Client: What is the target, and where does the binder sit?

Target sequence: MRLCKCSCSTAKTTRAWSDNQDSPIGLGRVIGDGGCFFVITDIAVIPQHQKKGVGDRIMRALMNYIQRHAPPSAYISLIASHGTPAFYARYGFEPALPPERAGMFLRIA

Starting binder: GSRREENFFFLTERGNILHITLVREDGKASVKVDYNGRVKEKEITLERADRIISRLEEFASSFPEGAELILNL

Predicted structure:
């Protein structure tokens, strides 16, 4: 389980780059093309740590990274699960609402 | 040309941020790990980058409710 090594479970991989006794409790992921486009995905917090500001801490780190690395007028998008749009709104995200916009998604089976 | 940059941010139980950056560009890849300001960085093959990303995605899927919420996007 080692990051940058050939064959490790995910938990051991994260421990190769962190203190072995300092386990992850939440994650966030952003994918970009090195330019103006970013997609936020994989925001998750384990149940026993939910509603304790974990998501906020992750989003702050993520948004700080984007602010430092994104050029002006960069576009950041995400699809929010039901019940979560208010969480993202705190960081400046706007809902895509009719009639001006609609969110669209497709899952390949 | 084409560039793909993936950033994983983990909050740990001690309150540290573990930030993993994977970049794929022009037939090359790199991984950078920043654990609360302690940084390690290494050039790696595209195949190794794919394996690391797969392992991180697998870990993400192990978060019970959060993983389902992500997958419903």
């Amino acid at each position: 389980m080692r990051l940058c090594k050939c064959s490790c479970s995910t938990a051991k991989t994260t421990r190769a780059w962190s203190d072995n006794q300092d386990s992850p409790i939440g994650l966030g992921r952003v994918i970009g093309d090195g330019g103006c486009f970013f997609v936020i995905t994989d925001i998750a917090v384990i149940p026993q740590h939910q509603k304790k500001g974990v998501g906020d801490r992750i989003m702050r780190a993520l948004m700080n990274y984007i602010q430092r690395h994104a050029p002006p007028s960069a576009y950041i998008s995400l699809i929010a699960s039901h019940g979560t749009p208010a969480f993202y709104a705190r960081y400046g995200f706007e809902p895509a609402l009719p009639p001006e916009r609609a969110g669209m998604f497709l899952r390949i089976a | 040309g084409s560039r793909r940059e993936e950033n994983f941010f983990f909050l740990t139980e001690r309150g540290n941020i573990l930030h993993i950056t994977l970049v794929r560009e022009d037939g090359k890849a790199s991984v950078k790990v920043d654990y609360n300001g302690r940084v390690k960085e290494k050039e790696i093959t595209l195949e190794r980058a794919d394996r690391i990303i797969s392992r991180l995605e697998e870990f993400a899927s192990s978060f019970p409710e959060g993983a389902e919420l992500i997958l419903n996007l």

Consultant: It is a GNAT family acetyltransferase from Pseudomonadota. The site is an exposed strand, I25 to G32, with the loop around D22 and a helical face from V54 to Y65. The binder's first strand pairs with it. All structures and outcomes here are computed predictions, not measurements.

Client: Changes name binder residues, and each design is compared with the best design so far. What about G66A+I70V? G66 has no steady contact, and I70 grazes target A44.

Consultant: The pair is predicted to be tolerated. Neither new residue holds a contact, so there was probably little to lose.

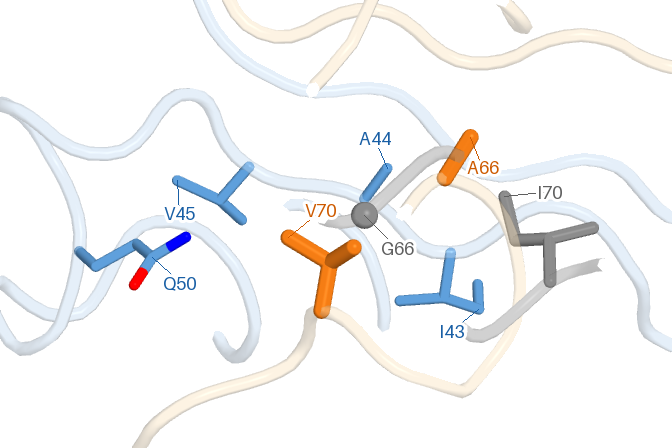
G66A and I70V near target I43, A44, V45 and Q50, with old side chains gray, new ones orange and target residues blue. These views use one predicted model apiece and draw its polar contacts as dashes; some don't hold up in repeat predictions, and the text doesn't count them.

Client: And I17D+F63T? I17 rests on target A61, and F63 on target I25 to L27, A44 and I46.

Consultant: No change in affinity is expected. T63 loses those contacts, while D17 forms a salt bridge with target R57, which may compensate.

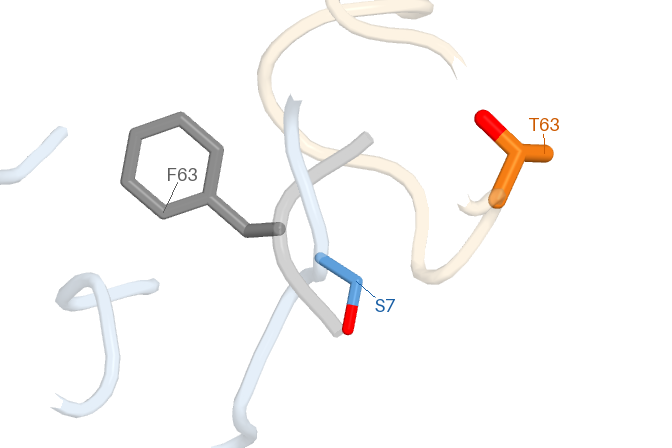
F63T with target S7.

Client: F9L+F10H? F9 lies against target A61, L62 and Y65, and F10 against target P24 and L27.

Consultant: That is predicted to be damaging. L9 keeps its backbone bond to target G28 and reaches I58 but loses Y65; H10 only brushes the target. Smaller or more polar side chains probably cover these hydrophobic patches poorly.

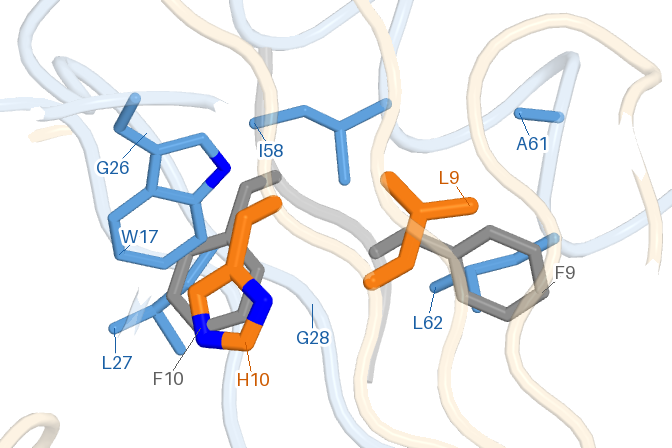
F9L and F10H with target L27, A61 and L62.

Client: L11I+Y35V+K40R+E65P? On the target, L11 touches V54, R57 and I58, Y35 touches S18 and D22, and K40 touches W17. E65 is free.

Consultant: These are predicted to be tolerated. I11 keeps leucine's contacts, and the others make none, suggesting Y35 and K40 are dispensable.

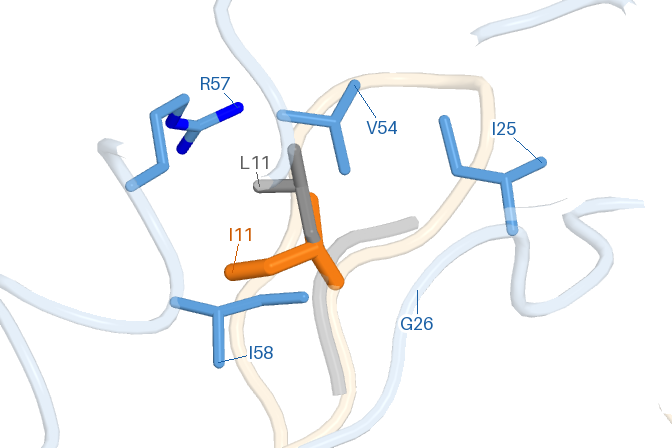
L11I with target V54, R57 and I58.

Client: E13R+I20Y+E57Q+L69H? E13 meets target D22 and S23, E57 pairs with target R29, and the others lack steady contacts.

Consultant: Expected affinity stays level. R13 keeps the backbone bond to target S23, which needs no particular side chain. Q57 still touches R29, so the lost salt bridge seems to matter little.

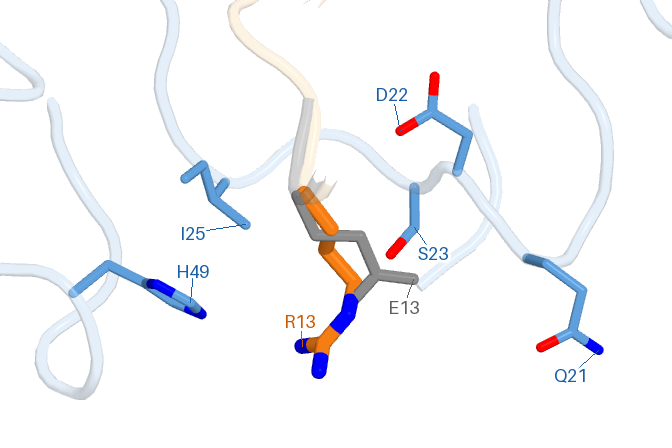
E13R with target D22 and S23.

Client: E6Y+L11I? E6 forms a salt bridge with target R29 and touches I31; L11 sits by target I58.

Consultant: This is expected to reduce affinity. I11 again preserves its contacts, whereas Y6 merely skims target V30. Losing the charge pair is the likelier cause.

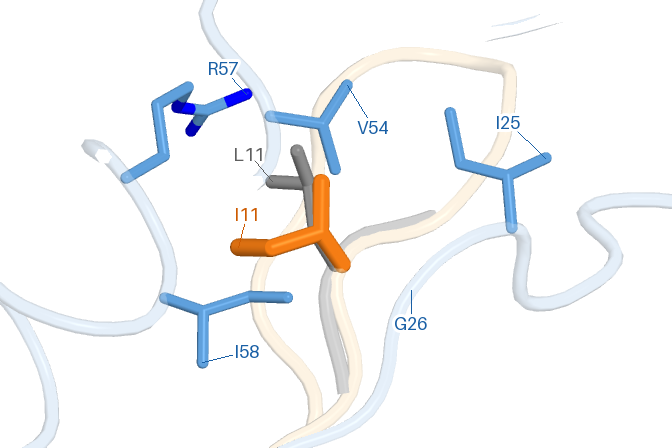
L11I with target I25, G26 and I58.

Client: R14K+L18Q? R14 pairs with target D19 and touches Q21 and D22; L18 touches target T14.

Consultant: The prediction is that both together are tolerated. Q18 moves to target W17. K14 loses the D19 salt bridge but keeps the backbone bond to D22, which may suffice.

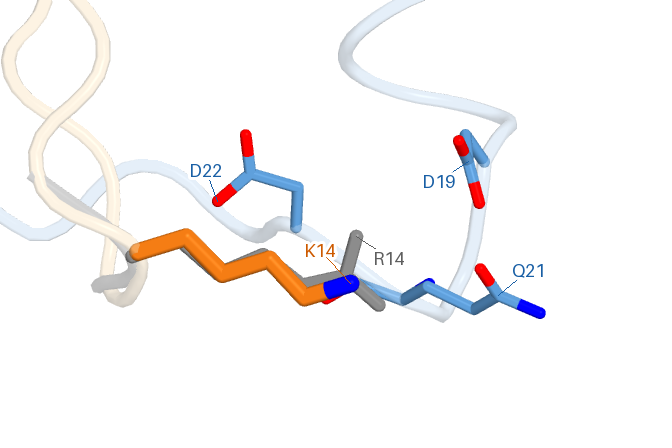
R14K with target D19, Q21 and D22.

Client: Y35L+E65I? Y35 touches target S18 and hydrogen-bonds to D22; E65 touches nothing.

Consultant: Predicted affinity holds steady. Neither replacement contacts the target, again suggesting that the tyrosine's hydrogen bond is optional.

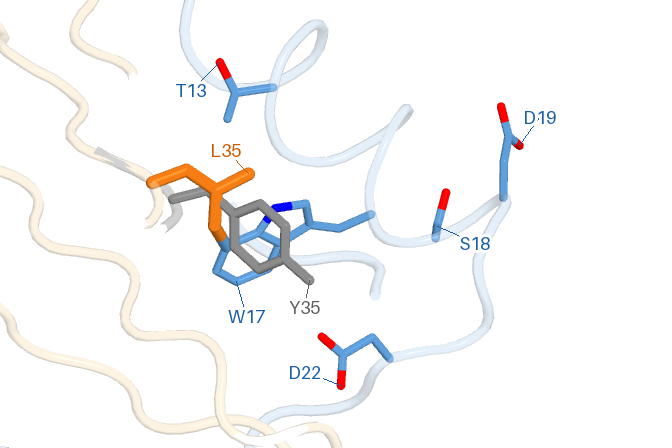
Y35L with target S18 and D22.

Client: N36R+E57R? N36 makes no contact, and E57 has its salt bridge to target R29.

Consultant: This is predicted to be advantageous and becomes the best design so far. Binder R57 forms a salt bridge with target D42, which plausibly outweighs the like charge of nearby R29. R36 stays free, though its share cannot be separated.

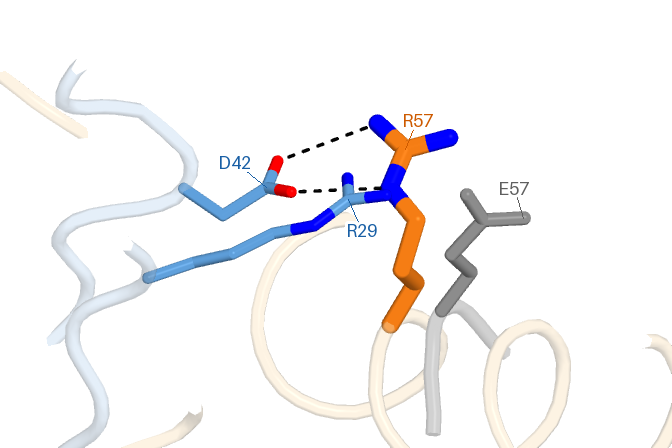
E57R with target R29 and D42.

Client: R57Y+A60G+S61A+L73M? Binder R57 and A60 both meet target D42, S61 is free, and L73 grazes target G83.

Consultant: Affinity is expected to fall. Y57 only skims target R29 and the others touch nothing, so abandoning D42 is a likely reason.

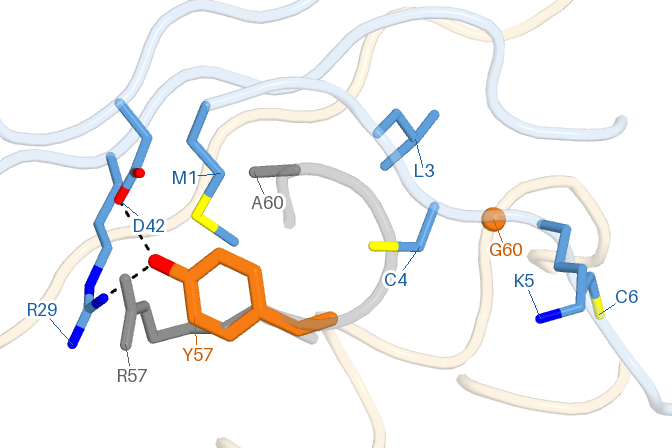
R57Y and A60G with target R29 and D42.

Client: F8Y+R55E+S62A+L69N? F8 lies on target L27 and R29; the rest have faint contacts or none.

Consultant: The set is predicted to be tolerated. Y8 keeps the ring contacts and hydrogen-bonds to target R29, while E55 bonds to target T10 and N69 to Q50. These extra polar contacts apparently add little.

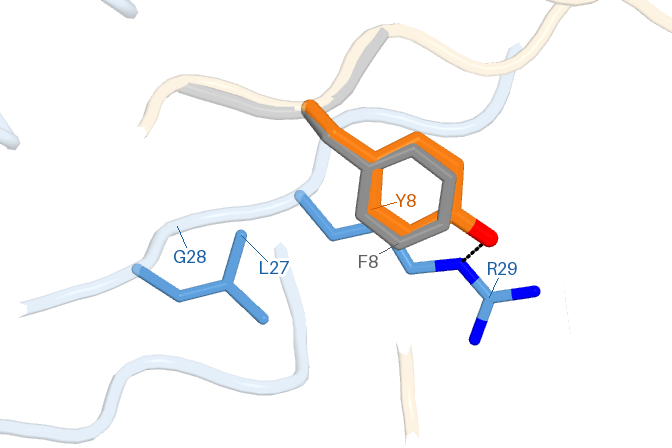
F8Y with target L27, G28 and R29.

Client: R3W+F9Q+L11I+I52L? On the target, R3 brushes G32 to G34, F9 covers A61, L62 and Y65, L11 meets I58, and I52 meets W17.

Consultant: The predicted damage is large. W3 reaches target I31, I11 holds its place, and L52 loses W17. Q9, like leucine earlier, loses target Y65; a polar amide on this hydrophobic face is the main suspect.

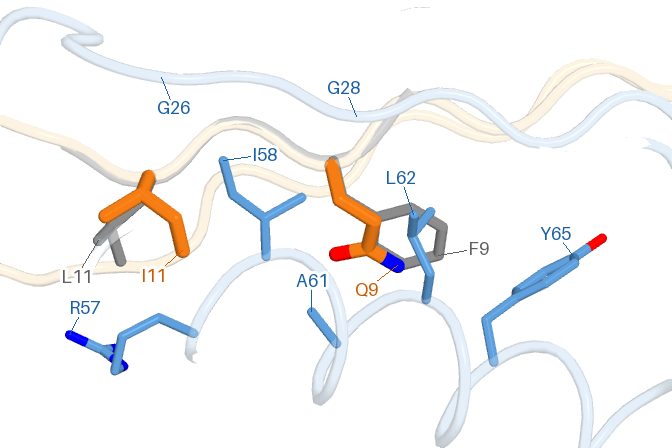
L11I and F9Q with target I58, A61, L62 and Y65.

Client: F8I+R14F? F8 touches target L27 and R29; R14 engages target D19, Q21 and D22.

Consultant: This is expected to reduce affinity. I8 loses target L27, and F14 loses the D19 salt bridge. Since lysine was tolerated without that bridge, a hydrophobic ring may simply suit this acidic loop poorly.

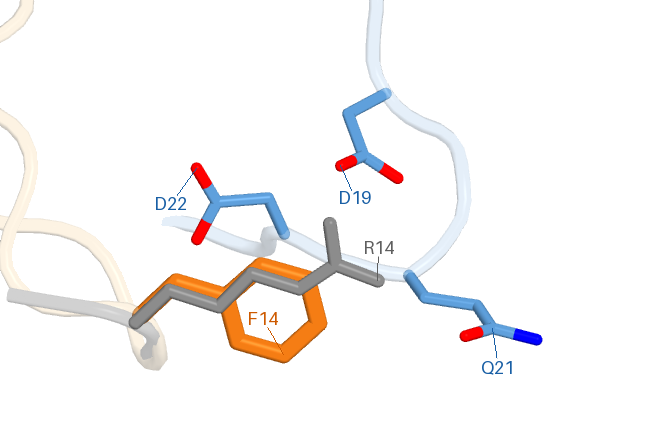
R14F with target D19, Q21 and D22.

Client: Y35H+S62D? Y35 contacts target S18, D19 and D22, while S62 is free.

Consultant: No shift in affinity is predicted. H35 retains only target D19, and D62 reaches target C6 and T10. Position 35 again looks permissive.

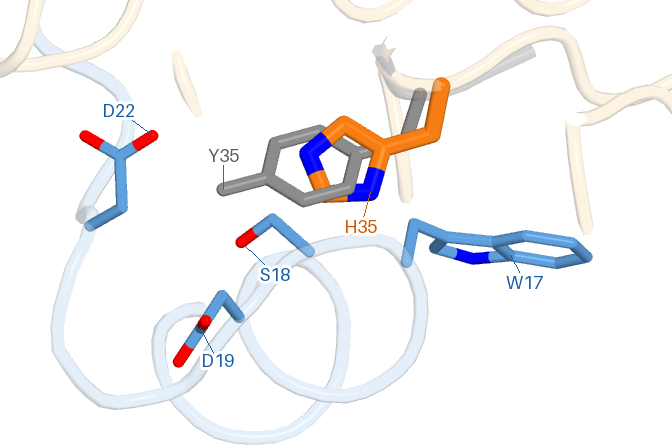
Y35H with target S18, D19 and D22.

Client: R3Y+F8I? R3 grazes target G32 to G34, and F8 rests on target L27 and R29.

Consultant: The combination is predicted to be tolerated. Y3 settles against target D33 and G34, and I8 again keeps only R29. That points to R14F for the earlier loss, unless Y3 compensates here.

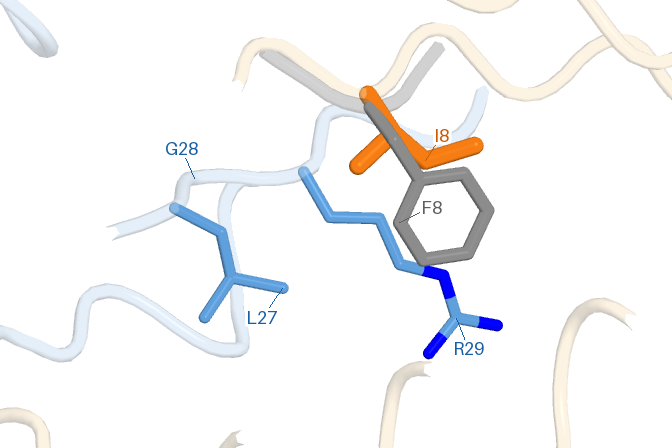
F8I with target L27, G28 and R29.

Client: F10H+T12I+R14P+E68D? F10's target contacts include P24 and L27; T12 and R14 bond to target D22, and E68 to target S81.

Consultant: A large drop in affinity is expected. H10 still touches P24 and L27, but I12 and P14 lose their D22 bonds, and binder E13 parts from target S23. Isoleucine lacks a hydroxyl and proline a backbone NH, so the grip on this loop probably fails.

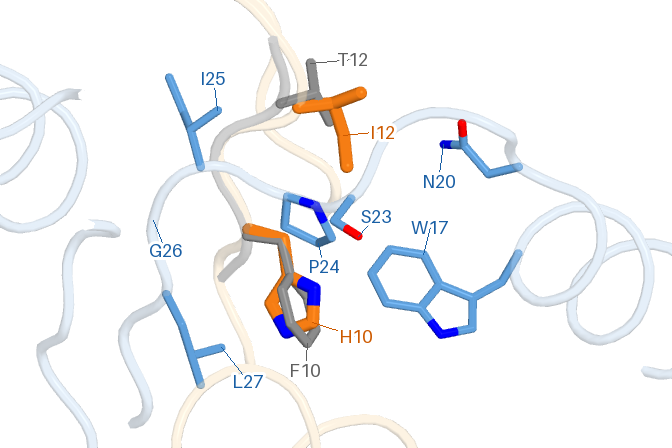
T12I and F10H with target S23, P24 and L27.

Client: E6D+E68D? E6 pairs with target R29 and touches I31; E68 bonds to target S81.

Consultant: This is expected to enhance affinity and is now the best design so far. D6 keeps the salt bridge with a shorter side chain, and D68 has no steady contact. Binder N72 and L73 newly reach target Q50 and V45, but the contacts don't clearly explain the gain.

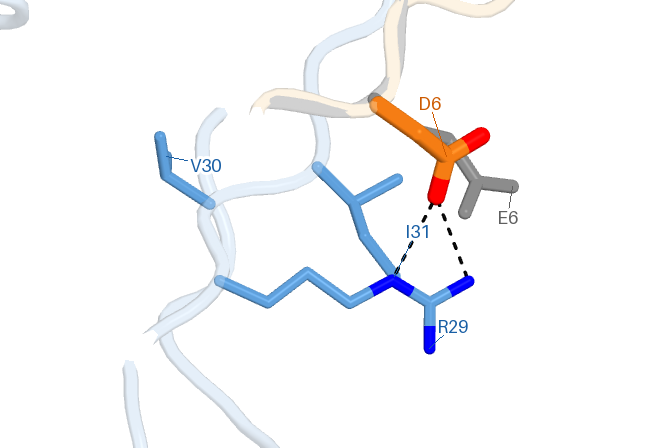
E6D with target R29, V30 and I31.

Client: N7T+E58D? N7 bonds to target V30 and Y65, and E58 to target S9.

Consultant: It is predicted to be strongly damaging. T7 keeps both bonds, D58 loses S9, and the binder shifts, breaking E5's bond to target Y65. Those losses hardly explain so large an effect.

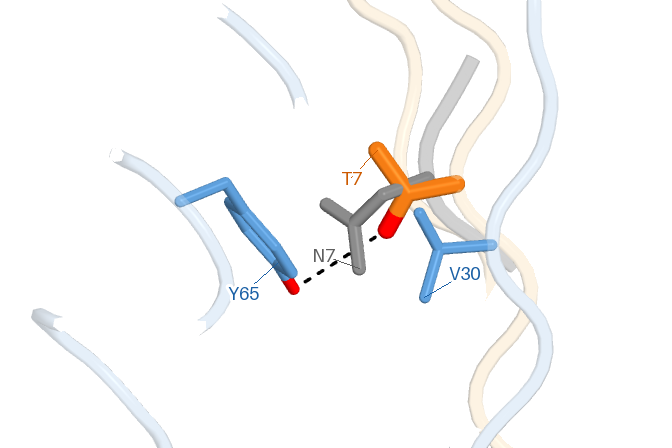
N7T with target V30 and Y65.

Client: L11I+S62G+E65I+A67L? L11 touches target I25, V54, R57 and I58; S62 grazes target S7, A67 grazes S81, and E65 is free.

Consultant: These are predicted to be advantageous and are carried forward. I11 keeps most contacts, G62 has none, I65 reaches target P24, and L67 meets target N20 and D22. Added packing on that loop may be responsible, though no change is isolated.

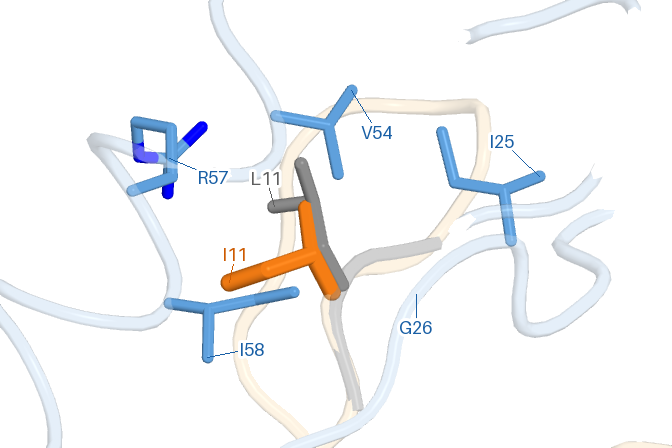
L11I with target V54, R57 and I58.

Client: Which design is best overall?

Consultant: That last one, combining E6D+L11I+N36R+E57R+S62G+E65I+A67L+E68D. It is predicted to bind far better than the start, with a confidently modelled interface.

Final binder: GSRREDNFFFITERGNILHITLVREDGKASVKVDYRGRVKEKEITLERADRIISRLREFASGFPIGLDLILNL

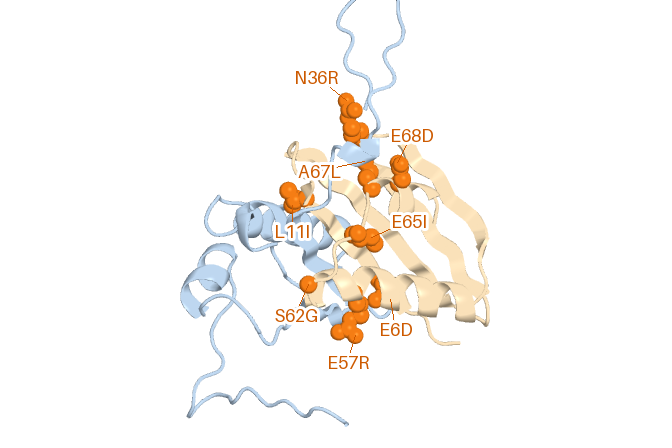
The final complex, with the target pale blue, the binder pale orange and changed side chains as orange spheres.

Client: So what does this target want?

Consultant: The predictions favor a binder strand, positions 5 to 13, paired by its backbone with target S23 to G32. Along it they favor an acid at 6 for target R29, asparagine at 7 and phenylalanine at 9 for Y65, phenylalanine at 10 for P24 and L27, and leucine or isoleucine at 11 for V54 and I58.

Around target D22, they favor threonine at binder position 12, arginine or lysine at 14, and hydrophobic residues at 65 and 67. Binder arginine at 57 suits target D42, while 8 and 35 are forgiving.

They disfavor tyrosine at 6 or 57, smaller or polar residues at 9 and 10, isoleucine at 12, phenylalanine or proline at 14, and N7T+E58D. All these changes came in groups, so each individual preference remains an inference.